The target is an H-NS histone family protein from Acetobacteraceae, possibly just one domain of it.

Target sequence: MANKSPINLDNLSVQELTALIASAEEKRREKLAEAKRDLLAEMEEKAAALGLSLEGLVQAEAPARGGRKVRRATAGAAAAKYRGPNGEEWSGRGRPPAWIVMAESEGKNREGFRI

Starting minibinder: SISDMSDEELEEALEEGRYSLYDVADEYAERGKLSEEVVEAILEAEEEAYEAGDPLNPFMVLDKLEENGIEMTDDEQIVFLRLAYRYLMSQ

A model of the two together, with the target as the first chain:
């Protein structure tokens, strides 16, 4: 059964809200670490099936395909939409990179990075 | 820009969270290291996880590929596992 009991935030003091946020962040961090550990173990199995270790994957040279780089001009596709303060770029598709996530957590708008 | 970075620089940047997994994978497709079908599966899995508020499980990509009847070559599997590893280290 999905338990969706709402937390009544209106009755919490500033101190209680701060403690709740810190606790939620710590729990999230714990769950991410556990998920990461489980996924790395599964990846080690997959790499072993290919005759590799995880360390070997990091050090392996990317296969040389020799394919010619092909650019397709389409409306907004594959083009960078945002540029970070250090020159990083993001297409705006998929999961945002860390510098977008950090800026938004600080209350900034990603449109400030739009190219 | 991303197109000027070596494979090693891209993968290091991915591990540091400076570039998204999809953008690195899309650039690898331009370099001929992954098929466009694999990159689309990465995008689909990434967007689905993000909308659910979940971290990306890279093996969701394998489920998307199987659903669409797409097989990776042995070389593509190595590239994919390497990118997935770097992404997980960024998390």
């Amino acid at each position: 059964m999905a338990n969706k009991s709402p937390i009544n935030l209106d009755n919490l003091s500033v101190q209680e809200l701060t403690a709740l946020i810190a606790s939620a962040e710590e729990k999230r961090r714990e769950k991410l670490a556990e998920a990461k550990r489980d996924l790395l173990a599964e990846m080690e199995e997959k790499a072993a099936a290919l005759g590799l270790s995880l360390e070997g994957l990091v050090q392996a040279e990317a296969p040389a395909r020799g394919g010619r780089k092909v650019r397709r001009a389409t409306a907004g596709a594959a083009a960078a939409k945002y540029r970070g303060p250090n020159g990083e770029e993001w297409s705006g598709r998929g999961r945002p990179p860390a510098w977008i996530v950090m800026a938004e957590s600080e209350g900034k708008n990603r449109e400030g990075f739009r190219i | 820009s991303i197109s000027d970075m070596s494979d090693e620089e891209l993968e290091e940047a991915l591990e540091e969270g400076r570039y998204s997994l999809y953008d690195v994978a899309d650039e690898y497709a331009e370099r001929g290291k992954l098929s466009e079908e694999v990159v689309e599966a990465i995008l689909e899995a990434e967007e689905e996880a993000y909308e659910a508020g979940d971290p990306l499980n890279p093996f969701m990509v394998l489920d998307k590929l199987e659903e669409n009847g797409i097989e990776m070559t042995d070389d593509e599997q190595i590239v994919f596992l390497r990118l997935a590893y770097r992404y997980l280290m960024s998390q």

Every structure and outcome here is computed, with effects judged by comparing predicted interfaces rather than by measurement.

Q: What does S20F do in the binder loop before helix 2?

A: The mutant is expected to be a weaker binder than the starting design, which remains the baseline. Ser20 lightly touches the target's Trp90, Arg93, Arg95 and Pro97. With Phe the model finds no reliable pose, perhaps because the ring is too bulky for this spot.

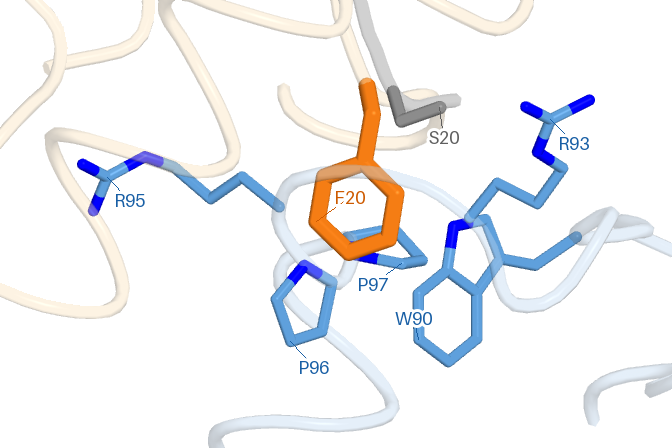
S20F overlaid on the earlier pose, with the old side chain gray, the new one orange and target residues, including Trp90 and Pro97, blue. These views use one predicted model apiece and draw its polar contacts as dashes; the text follows the consensus of the predictions, so the two can differ.

Q: How does E40Q, in binder helix 3, fare?

A: The modelled interaction is essentially unchanged, and the baseline stays. Neither Glu nor Gln holds a steady contact with the target, so the charge here seems to matter little.

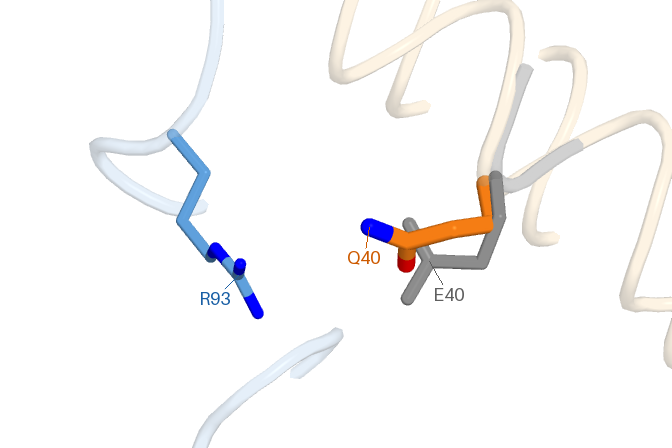
E40Q with target Arg93.

Q: What follows from Y19F, in the loop before helix 2?

A: The modelled interaction gets much stronger, and this mutant becomes the baseline. Tyr19 rested against target Glu88 and Glu89, while Phe keeps only Glu89. The binder's Gly17 moves its backbone hydrogen bond from target Ala98 to Trp99, Arg18 bonds to the target's Asn86 backbone, and Ser20 settles against target Pro97. Removing the hydroxyl may let the whole loop seat better.

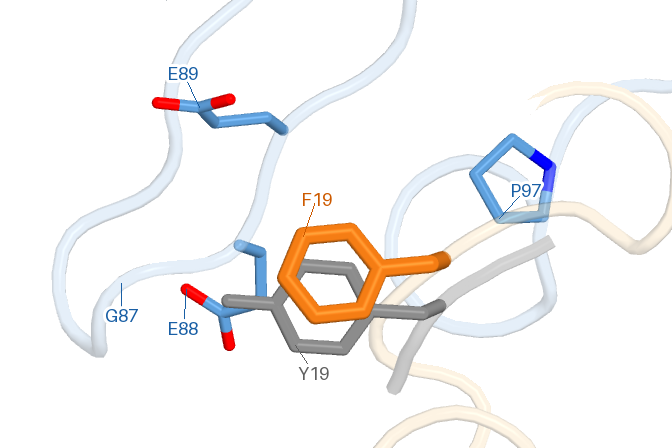
Y19F with target Glu88, Glu89 and Pro97.

Q: What about E30S in helix 2 with F59W in helix 4?

A: A weaker binder is expected, so neither edit is kept. Ser30 gives up a salt bridge and hydrogen bond to target Arg72. Phe59 lay against Leu39, Glu42, Met43 and Lys46 of a target helix. Trp adds a hydrogen bond to Glu42 but leaves the hydrophobic Leu39 and Met43. Either loss could be responsible.

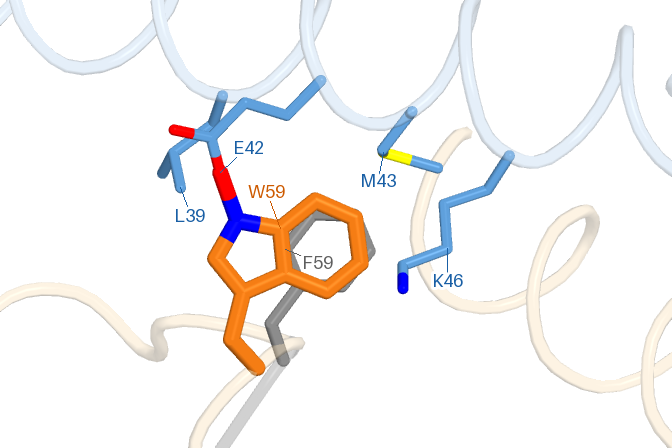
F59W with target Leu39, Glu42, Met43 and Lys46.

Q: What happens with D23S in helix 2, L81F in helix 5 and Q91F at the C-terminus?

A: The modelled interaction gets much weaker, and the baseline stands. Asp23 hydrogen-bonded to target Ser91, Leu81 sat against target Lys46 and Leu57, and Gln91 only grazed target Lys36. The mutant has no dependable pose, so the cause cannot be traced.

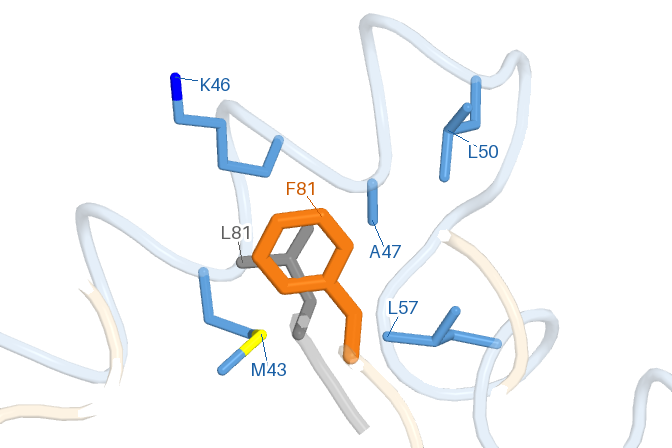
L81F with target Lys46, Leu50 and Leu57.

Q: How do A49S in helix 3 and F59M in helix 4 fare?

A: This mutant is expected to be a stronger binder and becomes the baseline. Ala49 hardly reached target Arg95, whereas the Ser hydroxyl can hydrogen-bond to it. Flexible, hydrophobic Met59 keeps Phe's contacts with target Leu39, Glu42, Met43 and Lys46, and binder Leu62 now meets Lys46 too. Either edit or both may contribute.

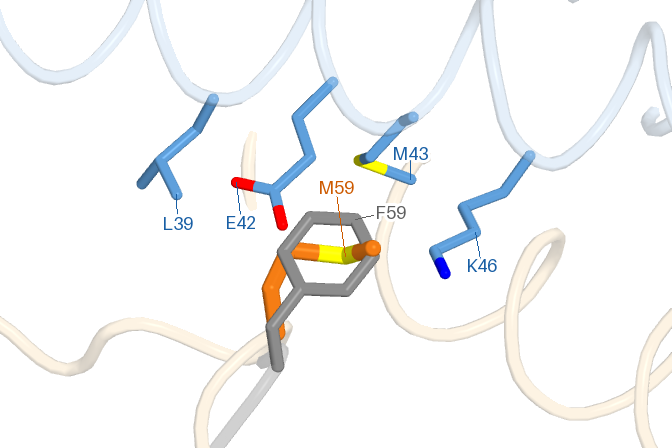
F59M with target Leu39, Glu42, Met43 and Lys46.

Q: What comes of I2M near the N-terminus, L56E in the loop before helix 4 and Q77R in helix 5?

A: The modelled interaction gets stronger, and all three edits enter the baseline. Glu56 lies against target Arg95 as Leu did, and its negative charge adds a salt bridge. Arg77 keeps Gln's contact with target Leu50, while Met2 loses a backbone hydrogen bond to target Glu89. The salt bridge is a plausible explanation, though no mutant isolates it.

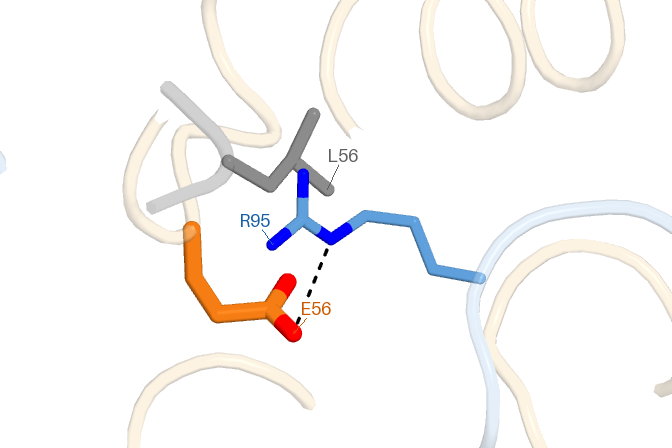
L56E with target Arg95.

Q: What is the effect of D23E in helix 2 with Y50A in helix 3?

A: Binding is expected to be much weaker, and the pair is dropped. The longer Glu23 reaches target Trp90 and still bonds to the Ser91 backbone, but loses Asp's other hydrogen bond to that serine. Tyr50 covered target Arg95 and Pro96, and little Ala reaches only Arg95. Binder Arg18 and Phe19 also let go of target Glu89.

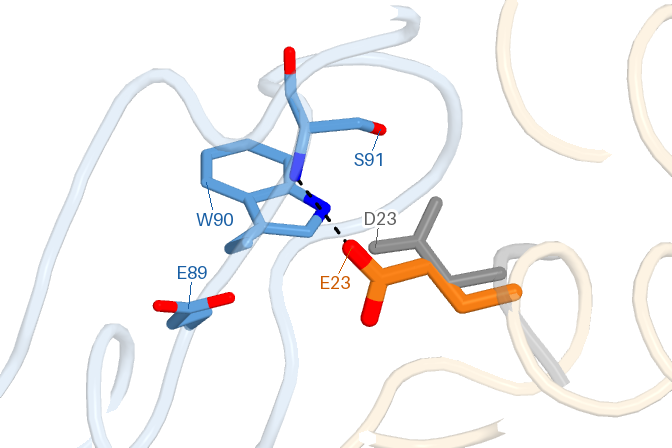
D23E with target Glu89, Trp90 and Ser91.

Q: What do L43E in helix 3 and D75Y and L81Y in helix 5 do?

A: They make the modelled interaction much weaker, so the baseline holds. Glu43 adds a salt bridge to target Arg93, which Leu simply lay against. However, Tyr75 trades target Pro63 for Ala62, and Tyr81 keeps target Lys46 but loses Leu57. The binder shifts, and its Gly17 and Arg18 lose their hydrogen bonds to target Trp99. A new charge pair evidently need not offset such losses.

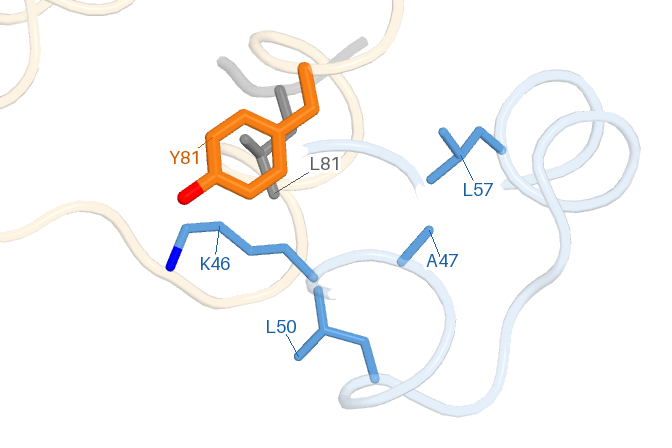
L81Y with target Lys46 and Leu57.

Q: What about D7M in helix 1, D23Y in helix 2 and E56Y in the loop before helix 4?

A: The mutant is expected to be a weaker binder and is set aside. Met7 just brushes target Ala62, where Asp had no steady contact. Tyr23 spreads over target Ala78, Ala80, Glu89 and Ser91, exchanging the Ser91 hydrogen bonds for one to Glu89. Tyr56 still touches target Arg95 but cannot form a salt bridge. The broader contact may not repay the lost polar pairings.

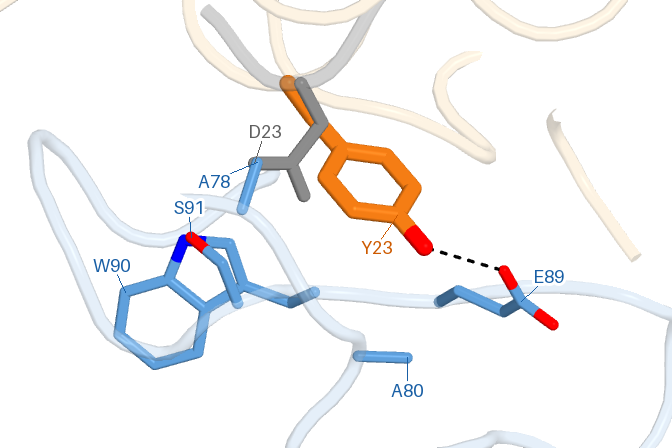
D23Y with target Ala78, Ala80, Glu89 and Ser91.

Q: How do R82V and Y87E in helix 5 fare with Q91W at the C-terminus?

A: The modelled interaction gets far weaker, and none is adopted. Arg82 lay along target Leu57 and Val58 and hydrogen-bonded to the Ala60 backbone, a reach Val lacks. Tyr87 and Gln91 only skimmed target Arg95 and Lys36, respectively. Arg82 had the most to lose, but without a reliable pose that explanation is tentative.

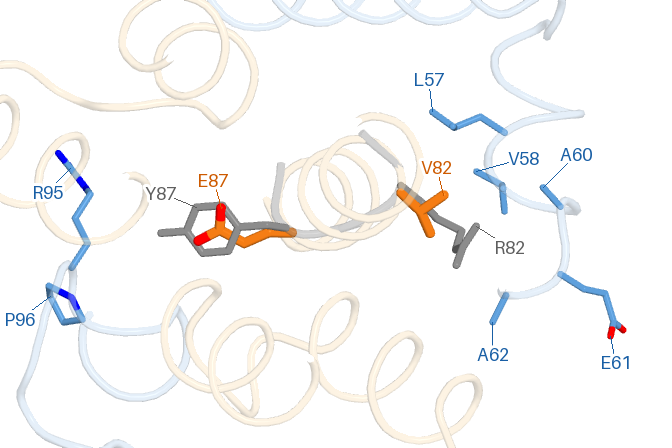
R82V and Y87E overlaid on the earlier pose, with target Leu57, Val58, Ala60 and Arg95.

Q: What follows from D26P in helix 2 and E46A in helix 3?

A: A much weaker binder is expected, leaving the baseline in place. Pro26 loses Asp's salt bridge to target Arg72 and may also distort its helix. Glu46 lay against target Gly94 and Arg95 and hydrogen-bonded to the Arg95 backbone, whereas Ala scarcely reaches Gly94. Both edits remove an acidic partner from this arginine-rich surface.

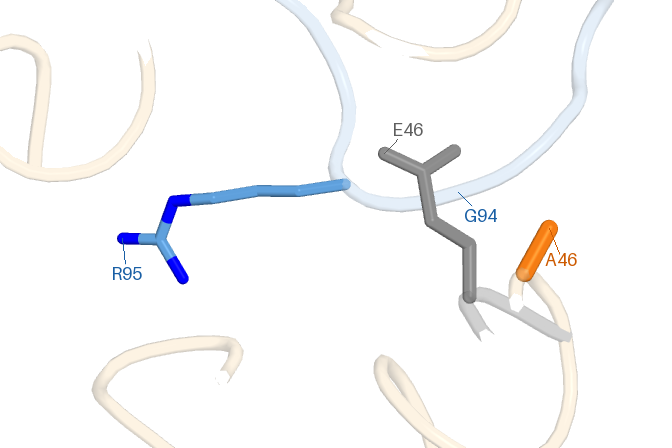
E46A with target Gly94 and Arg95.

Q: What does R82W do in helix 5?

A: This edit makes the modelled interaction much weaker and is not kept. Trp retains target Val58 but loses Leu57 and the hydrogen bond to the Ala60 backbone. The pose shifts, and the binder's Gly17 to Phe19 loop loses contacts with target Trp99 and Glu89. Arg's flexible stem and hydrogen-bonding tip seem to suit this site better than a rigid ring.

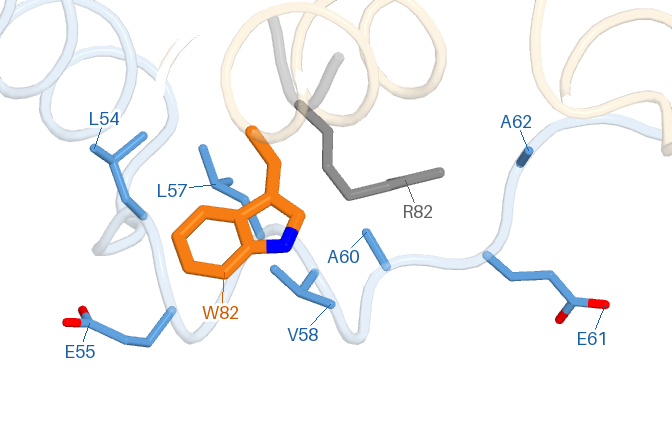
R82W with target Leu57, Val58 and Ala60.

Q: What happens with E30T in helix 2 and R82E in helix 5?

A: The modelled interaction gets weaker, so the baseline is retained. Position 30 only grazes the target around Arg72, before and after. Glu82 keeps target Leu57 and gains a salt bridge to Arg65, but loses Val58 and the Ala60 hydrogen bond. Binder Leu81 also leaves Leu57. The new charge pair may be a poor substitute for those contacts.

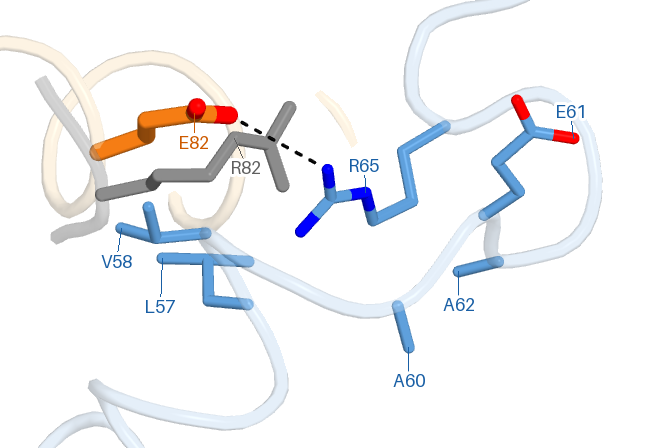
R82E with target Leu57, Val58, Ala60 and Arg65.

Q: What is the effect of S1Y at the N-terminus with Y87I and S90R in helix 5?

A: The mutant is expected to be a much weaker binder and is discarded. Tyr1, like Ser, only brushes the target, while Ile87 and Arg90 lose faint contacts with target Arg95 and Ala98. These small changes do not explain the drop. The effect may be indirect, since binder Glu56 loses its salt bridge to Arg95 and Leu88 leaves target Lys36 and Leu40.

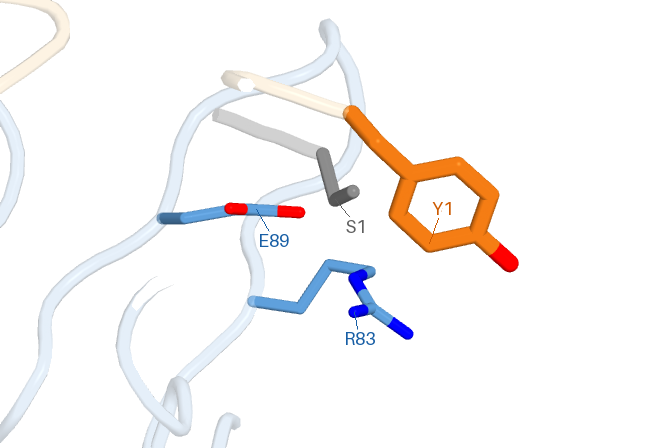
S1Y with target Arg83 and Glu89.

Q: How does D54E, in the loop after helix 3, fare?

A: Predicted binding stays about level, and the baseline keeps Asp. Both residues hydrogen-bond to target Arg95 through their own backbone, which probably explains why the longer side chain makes little difference.

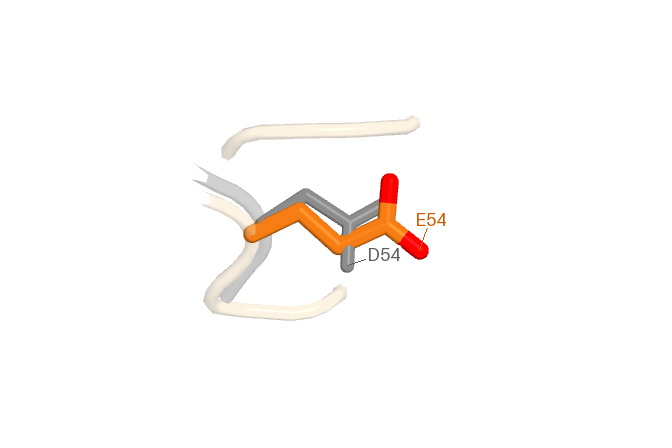
D54E, with no target residue close enough to be drawn.

Q: What about F19D in the loop before helix 2 with L43E in helix 3?

A: The modelled interaction gets much weaker, and neither edit is carried forward. Asp19 loses Phe's contact with target Glu89, which may repel it, and the backbone hydrogen bonds from binder Gly17 to target Trp99 and from Arg18 to Glu89 disappear. Glu43 again forms a salt bridge with target Arg93. Both L43E mutants fare poorly, so that edit may share the blame.

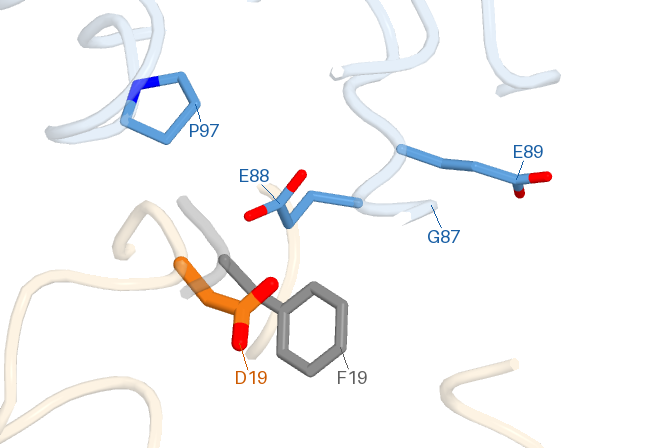
F19D with target Glu88, Glu89 and Pro97.

Q: What do D23V in helix 2 and P55D in the loop after helix 3 do?

A: They are expected to give a much weaker binder, and the baseline is unchanged. Nonpolar Val23 cannot replace Asp's hydrogen bonds to target Ser91 and makes no steady contact. Asp55, like Pro, only skims target Leu32 and Arg95, though losing Pro may loosen the loop. Binder Gly17, Arg18 and Ser20 also lose contacts with target Trp99 and Pro97.

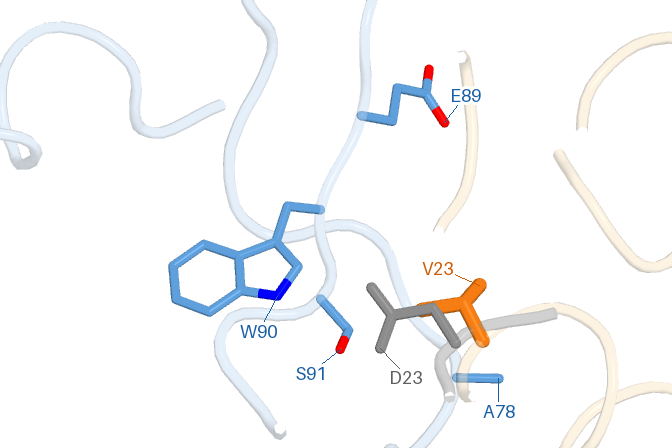
D23V with target Trp90 and Ser91.

The best design overall carries I2M, Y19F, A49S, L56E, F59M and Q77R. Its interface is confidently modelled, and it is expected to be a much stronger binder than the start.

Final sequence: SMSDMSDEELEEALEEGRFSLYDVADEYAERGKLSEEVVEAILEAEEESYEAGDPENPMMVLDKLEENGIEMTDDERIVFLRLAYRYLMSQ

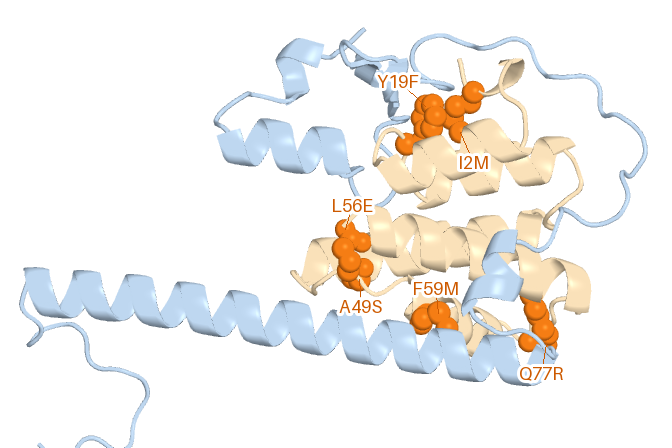
The final complex, with the target pale blue, the binder pale orange and side chains that differ from the start as orange spheres.

The predictions favor a binder that holds two regions of this target. At the strands and arginine-rich loops, they favor Phe19 and a small Ser20, with the Gly17 and Arg18 backbone bonded to target Trp99 and Glu89. Target Arg95 is surrounded by the binder's acidic Glu46 and Glu56, hydrogen-bonding Ser49 and aromatic Tyr50. Binder Asp23 pairs with target Ser91, and Asp26 with Arg72. Every mutant replacing Asp23 is predicted to bind more weakly, though each carries other edits.

Along the target's helices, the modelled interface rests on hydrophobic binder side chains at Met59, Leu81, Tyr85 and Leu88, plus the long reach and hydrogen-bonding tip of Arg82. The predictions argue against Phe at 20 and Trp at 82 and, less directly, against acids at 19 or 43, Trp at 59 and aromatic rings at 81. They also discourage gaining a salt bridge at the expense of existing packing and backbone hydrogen bonds.